# Fitting a helical minibinder to ribosomal protein uL14

How can a binder cover nonpolar side chains while satisfying the charges around them? That was the problem posed by a site on large ribosomal subunit protein uL14 from Thermus thermophilus, where strands presented valine and isoleucine beside arginine, lysine and aspartate.

Target sequence: MIQPQTYLEVADNTGARKIMCIRVLKGSNAKYATVGDVIVASVKEAIPRGAVKEGDVVKAVVVRTKKEVKRPDGSAIRFDDNAAVIINNQLEPRGTRVFGPVARELREKGFMKIVSLAPEVL

Starting binder, 63 residues: QSLRDELEALLDELLDKMIEKGSFSKEEKRLFIKGALYLNSGDLSDETLKKYIKEFEEILAEQ

Folding the sequences together gives this model.
């Protein structure tokens, strides 16, 4: 369950390592983000030479959640962490690599570049 | 048109510029984060909303 003040791991090579959600960009009534949703976040931890620095404000798409994601076939999936990939205003990844698995829901929501860069789609 | 909606629109405009450009100061970024978190707090006052609106209008005018 991703909401303002939730911390997420960064699953890309932008140089950011941890981000904190500050807004959920999901319709007028949404309070929580899940896999495939876009958030606004602040960068809480980053490497010194990365393009993204501590204190920066970024958009990111959620690629993994600890909270269970239910699927239409009655199955469900959850991950060991909350993770996101940093994106630009065109919803494209800012990095060139994606680390770890990404939820299948990203394909349905049109994040095809992220899906193609991921080592595994679950 | 409420003060909440006004602040939200300013934050949206600031966000677009912050993502596209990299010229915002650390203080401007901190203020953005504070305003965004304040907007979600559920304990909004007109006085505080007007203060944030003024601050963000000044930041945008400098762009």
């Amino acid at each position: 369950m991703i909401q303002p003040q939730t911390y997420l791991e960064v699953a890309d090579n932008t140089g950011a390592r941890k981000i904190m959600c500050i807004r959920v960009l999901k319709g007028s009534n949404a309070k929580y983000a899940t896999v495939g949703d876009v958030i606004v976040a602040s960068v809480k931890e980053a490497i010194p030479r990365g393009a993204v620095k501590e204190g920066d404000v970024v958009k990111a798409v959620v690629v993994r959640t600890k909270k269970e994601v239910k699927r239409p076939d009655g199955s469900a999936i959850r991950f060991d962490d909350n993770a996101a990939v940093i994106i630009n205003n065109q919803l494209e990844p800012r990095g060139t690599r994606v680390f770890g698995p990404v939820a299948r829901e990203l394909r349905e929501k049109g994040f095809m570049k992220i899906v193609s860069l991921a080592p595994e789609v679950l | 048109q409420s003060l909440r909606d006004e602040l939200e629109a300013l934050l949206d405009e600031l966000l677009d510029k912050m993502i596209e450009k990299g010229s915002f100061s650390k203080e401007e970024k901190r203020l953005f984060i504070k305003g965004a978190l304040y907007l979600n707090s559920g304990d909004l006052s007109d006085e505080t909303l007007k203060k944030y609106i003024k601050e963000f209008e000044e930041i945008l005018a400098e762009q």

All structures were modeled, and all binding effects were predicted from them rather than measured. Each mutant was made from the working design, the best binder up to that point. Substitutions always refer to the binder.

## 1. L15W, I19Q, K29T

The first mutant modeled was L15W/I19Q/K29T, and it appeared to impair binding severely. On binder helix 1, L15 had rested against target V40 and K59, and I19 against target V58, K59, N88 and N89. On helix 2, K29 had formed a salt bridge with target D56. The mutant could not be placed reliably, so added bulk, added polarity and lost charge all remained possible causes.

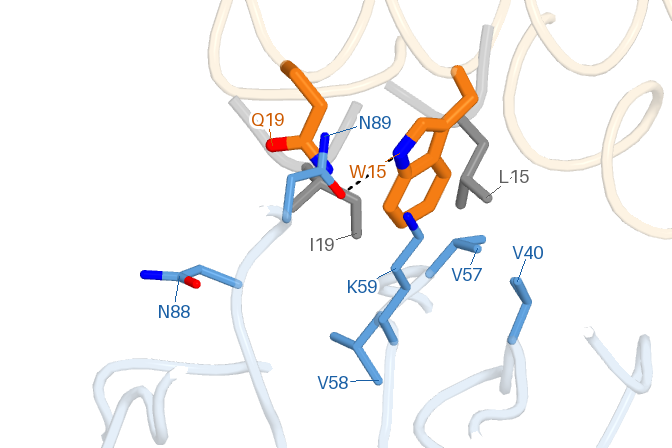
L15W and I19Q, with old side chains in gray, new ones in orange and target residues, including V40, K59 and N89, in blue. Only one of the repeated predictions is pictured each time, with dashes for its possible hydrogen bonds; a bond that most other predictions lack is treated as absent in the text.

## 2. D16N, F24Q

D16N with F24Q seemed to diminish predicted affinity. Binder N16 kept the backbone hydrogen bond to target N89 and added a hydrogen bond to target K59. In the binder's loop, Q24 reached target D56 and the V57 backbone, whereas F24 had lacked a stable partner. Losses elsewhere may have outweighed these gains: binder K29 lost its salt bridge, F32 left target I22, and I33 left target S42.

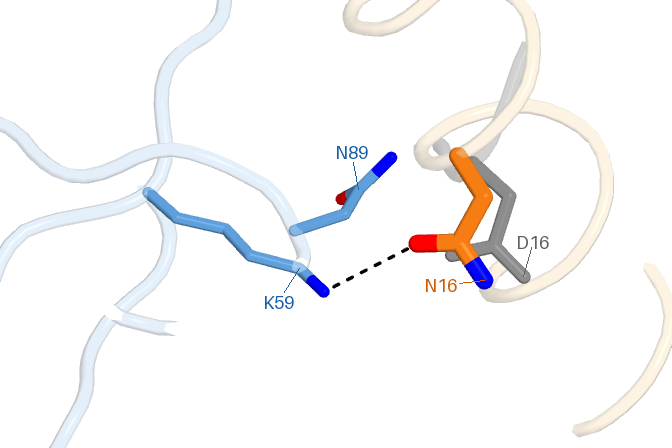
D16N beside target K59 and N89.

## 3. L15F, I19V, A36D, L37H

With L15F, I19V, A36D and L37H, binding dropped sharply, per the model. Two aliphatic contacts on helix 1 changed shape, while polar groups replaced binder A36 and L37 near the nonpolar target I22. Either change could have spoiled the fit, but no dependable pose emerged to distinguish them.

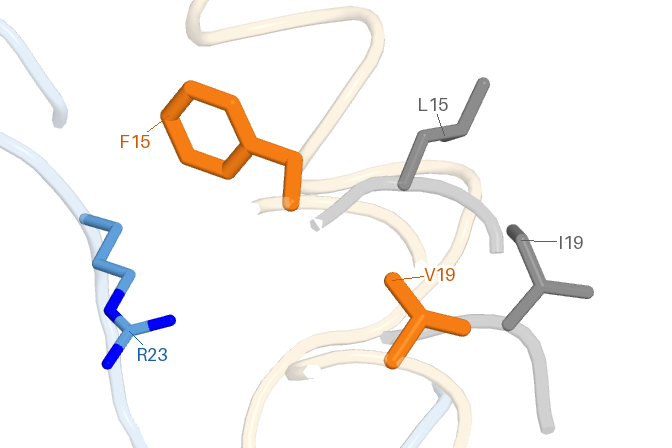
I19V and L15F with target R23, the old binder laid onto the new pose.

## 4. M18I, I33Q

The M18I/I33Q mutant was predicted to be a weaker binder than the working design. Binder M18 had leaned on target V57, which the shorter isoleucine only grazed. Binder Q33 still met target I22 and hydrogen-bonded to target S42 and K44, but gave up I33's contact with V57. The new polar bonds apparently did not repay uncovering that valine.

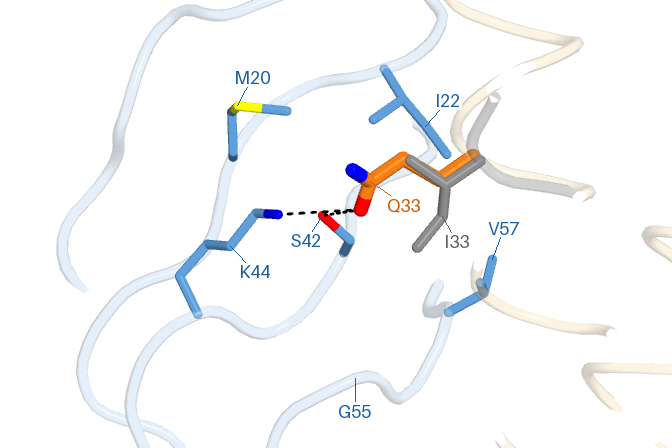
I33Q among target I22, S42, K44 and V57.

## 5. I19A, N40S

The modeled complex with I19A/N40S held together far less tightly. Alanine reduced binder I19's broad packing to a light touch on target N89. Binder S40 stayed against target P4 but lost N40's hydrogen bond to the target I22 backbone. The salt bridge from binder E8 to target R23 also vanished. Shortening both side chains plausibly loosened both helices.

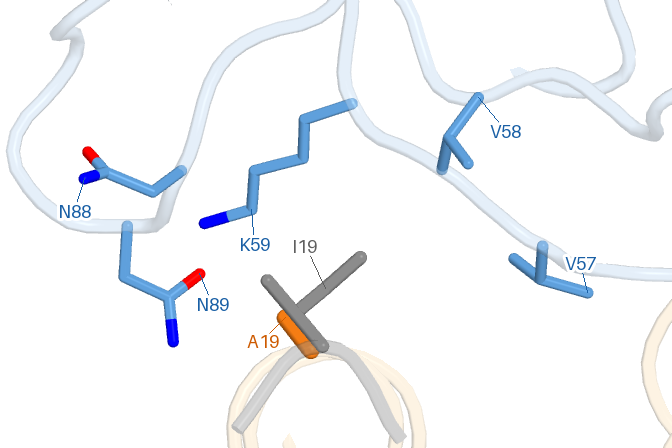
I19A near target V58, K59, N88 and N89.

## 6. D16Y, L37F, N40T

Modeled next was D16Y/L37F/N40T, which appeared to impair binding greatly. Binder D16 had bonded to target N89 through the backbone, and L37 and N40 had both engaged target I22. Larger rings might have crowded the interface, and threonine might have missed asparagine's bond, but the pose was too uncertain to tell.

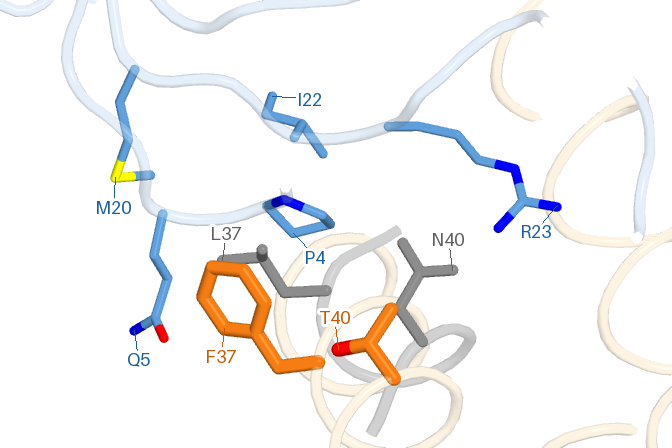
L37F and N40T near target P4, Q5 and I22.

## 7. S23V, F24Q, F32Y

S23V, F24Q and F32Y together seemed to enhance predicted affinity, and this mutant replaced the starting binder as the working design. Binder F32 had covered target I22 and V57. Tyrosine kept both, extended to target V40 and R23, and hydrogen-bonded to that arginine. A ring tipped with a hydroxyl suits a nonpolar patch with a charged border.

Binder Q24 again bonded to the target V57 backbone, V23 made no lasting contact, and L11 gained packing against target R23. Since F24Q had also been in the weaker mutant 2, Y32 was a plausible contributor, although it was never tested alone.

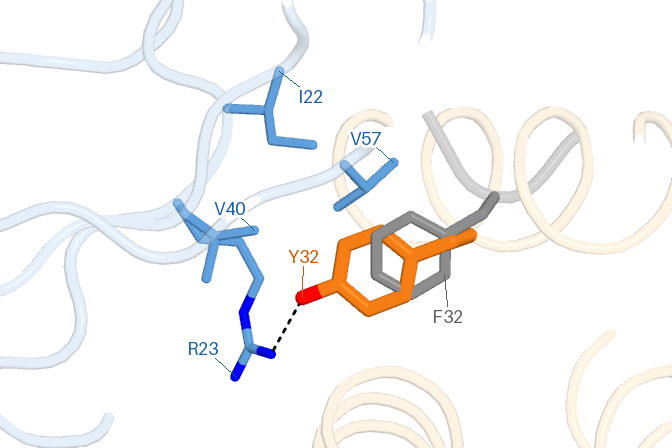
F32Y with target I22, R23, V40 and V57.

## 8. L11M, D16N

When L11M and D16N were tried, binding rose, per the model, and both were carried forward. Binder M11 lay against target R23, as leucine had. Binder D16, which by now formed a salt bridge with target K59, gave way to a neutral amide that hydrogen-bonded to that lysine and also nestled against target N89. Binder L15 gained target V57, and A36 settled onto target I22. The contrast with mutant 2 suggested that the accompanying residues mattered.

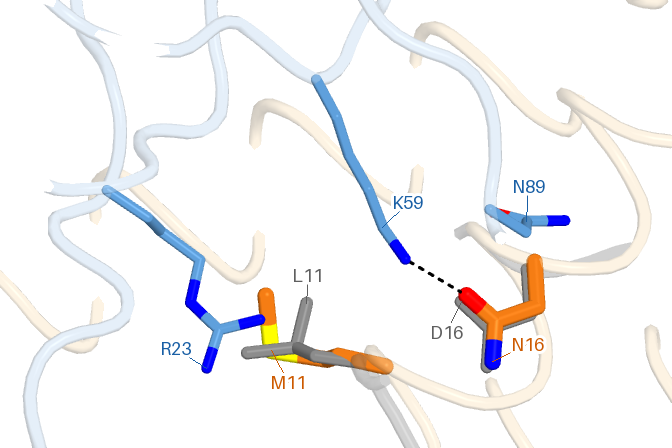
D16N and L11M with target R23, K59 and N89.

## 9. E20D, K21R

The E20D/K21R mutant was predicted to be about as effective as the working design and was not kept. On helix 1, the shorter D20 preserved the hydrogen bond to target N89, while position 21 had no steady partner either way. Both substitutions conserved charge, consistent with the small effect.

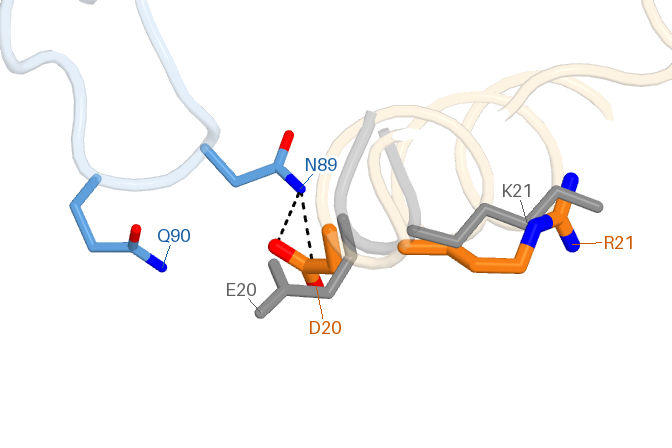
E20D and K21R with target N89 and Q90.

## 10. E6R, E20D, G35A, L37N

The complex with E6R/E20D/G35A/L37N was computed to be slightly tighter, making this mutant the working design. Binder D20 retained the bond to target N89, positions 6 and 35 made no persistent contact, and N37 merely brushed target Q5, as L37 did by this stage. The contacts did not explain the gain.

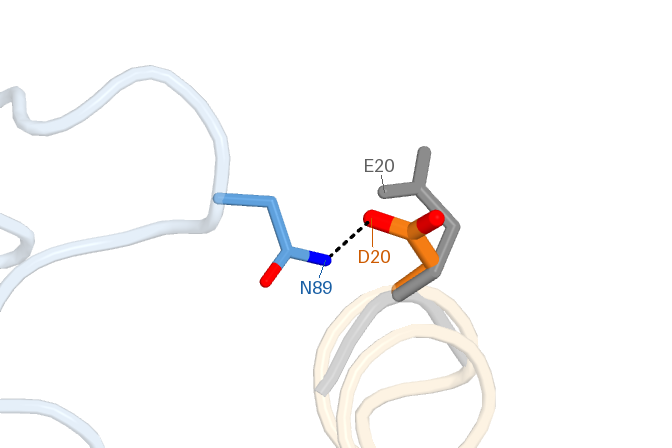
E20D beside target N89.

## 11. N16S, N37T

Modeling N16S with N37T appeared to leave binding essentially unaffected, and the working design stood. Binder S16 lost the hydrogen bond to target K59 but added one to target N89, perhaps an even trade. Binder T37 gave up only a marginal contact with target Q5.

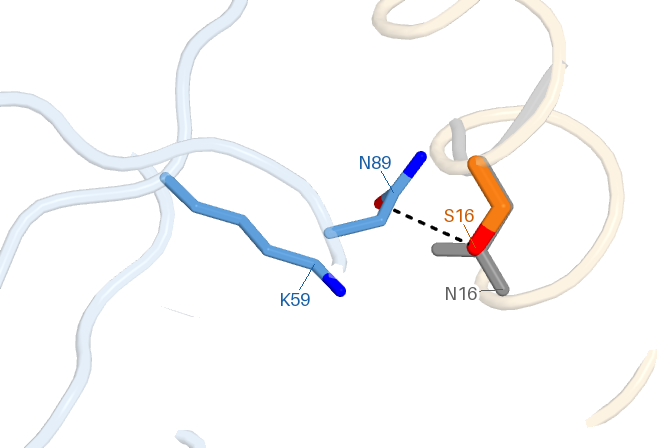
N16S beside target K59 and N89.

## 12. A36M, N40Y

A36M with N40Y seemed to diminish predicted affinity greatly. The small binder A36 had fitted against target I22 and R23, whereas methionine met only the arginine. Binder Y40 kept target P4 but lost the bond to the target I22 backbone. Binder E8 and M11 also disengaged from target R23, suggesting that extra bulk on helix 2 disturbed neighboring contacts.

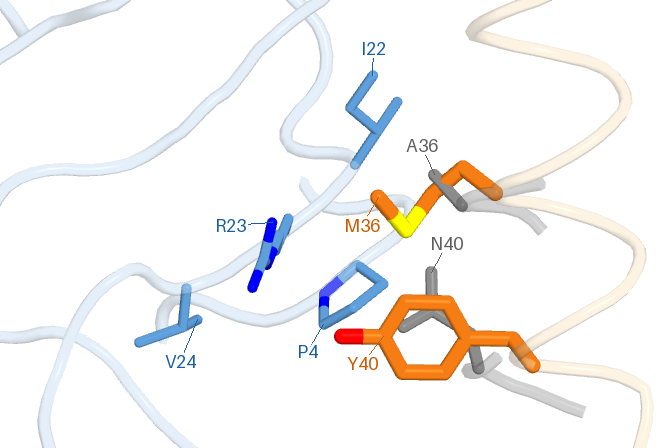
N40Y and A36M near target P4, I22 and R23.

## 13. N16T, Q24Y

With N16T and Q24Y, modeled binding dropped. Binder T16 kept target N89 but lost the bond to target K59, a loss that mutant 11 had tolerated. Binder Y24 retained the bond to the target V57 backbone and pressed against that valine, while M18 lost contact with it. No single cause stood out.

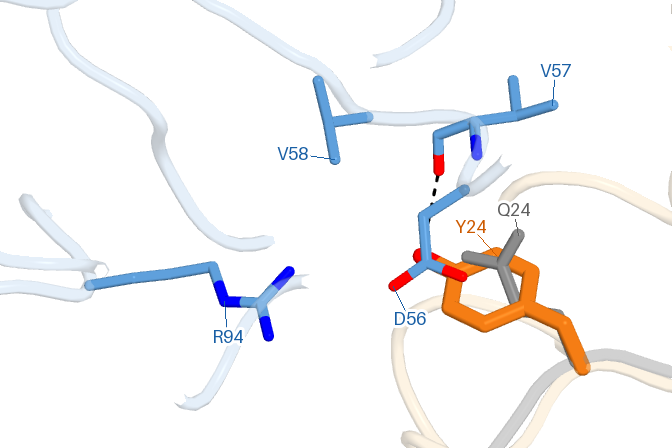
Q24Y with target D56, V57, V58 and R94.

## 14. V23K, Q24M, D43R, K50R

The V23K/Q24M/D43R/K50R mutant was a weaker binder in the prediction. Binder M24 touched target V57 but, lacking glutamine's amide, lost the backbone hydrogen bond along with the contact to target D56. The other substituted positions had no steady target contacts. Binder E8 and M11 also lost target R23, which may have contributed.

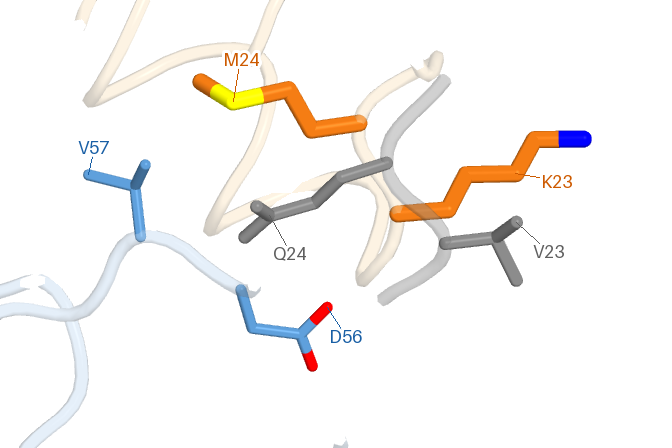
Q24M and V23K with target D56 and V57.

## 15. E8R, L10A, Q24A, K29L

The complex with E8R/L10A/Q24A/K29L was predicted to be far looser. Binder R8 put a positive charge beside target R23, replacing a salt bridge. Binder L29 could not pair with target D56 and, in an altered pose, met target I22 and S42. Binder A24 traded glutamine's contacts for a backbone-to-backbone bond with target G55, and position 10 remained outside the interface. Broken charge pairing was a likely cause.

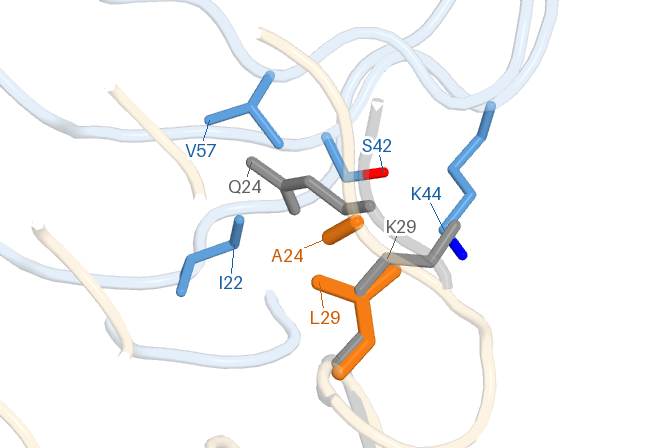
K29L and Q24A with target I22, S42, K44 and V57, the old binder laid onto the new pose.

## 16. Q1P, K21R, Q24I, K51R

The modeled Q1P/K21R/Q24I/K51R mutant appeared to impair binding. Of these positions, only 24 had engaged the target. Isoleucine there scarcely reached target V57 and lost glutamine's hydrogen bond. Binder L15 and M18 also left that valine, and A36 left target I22, so poorer nonpolar coverage may have added to the cost.

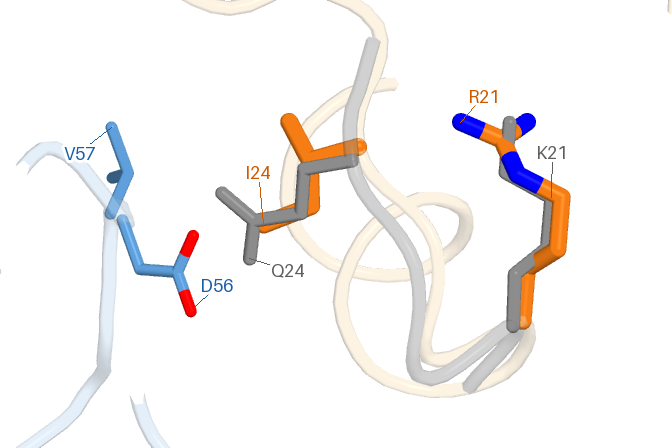
Q24I and K21R with target D56 and V57.

## What the predictions favored

Mutant 10 was the best design overall, with much stronger predicted binding than the start. It carried E6R, L11M, D16N, E20D, S23V, F24Q, F32Y, G35A and L37N.

Final sequence: QSLRDRLEALMDELLNKMIDKGVQSKEEKRLYIKAANYLNSGDLSDETLKKYIKEFEEILAEQ

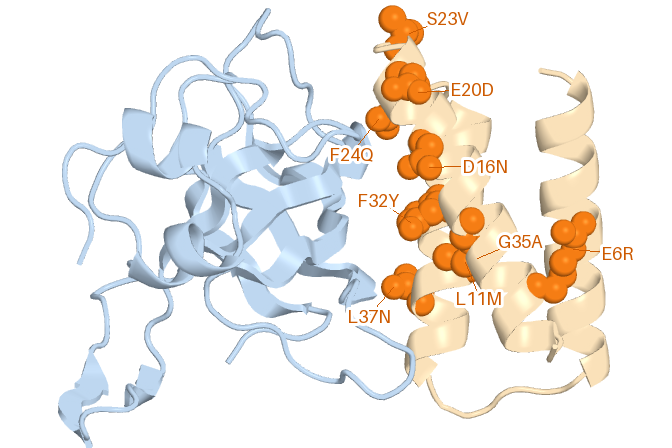
The final complex, with the target in pale blue, the binder in pale orange and side chains that differ from the start as orange spheres.

Because substitutions always came in groups, preferences at single positions remained inferences. The predictions favored aliphatic side chains at binder 15, 18, 19 and 33, covering target V40, V57 and K59, with tyrosine at 32 and a small residue at 36 against target I22 and R23.

Around that core, they favored complementary charges: binder E8 and D12 for target R23, and binder K29 for target D56. Amides at binder 24 and 40 bonded to the target backbone, while compact polar residues at 16 and either acid at 20 served target N89.

The predictions disfavored mutants that reversed or removed the charges at binder 8 and 29, shrank I19, replaced Q24 or N40, or put bulky side chains at 15 or 36.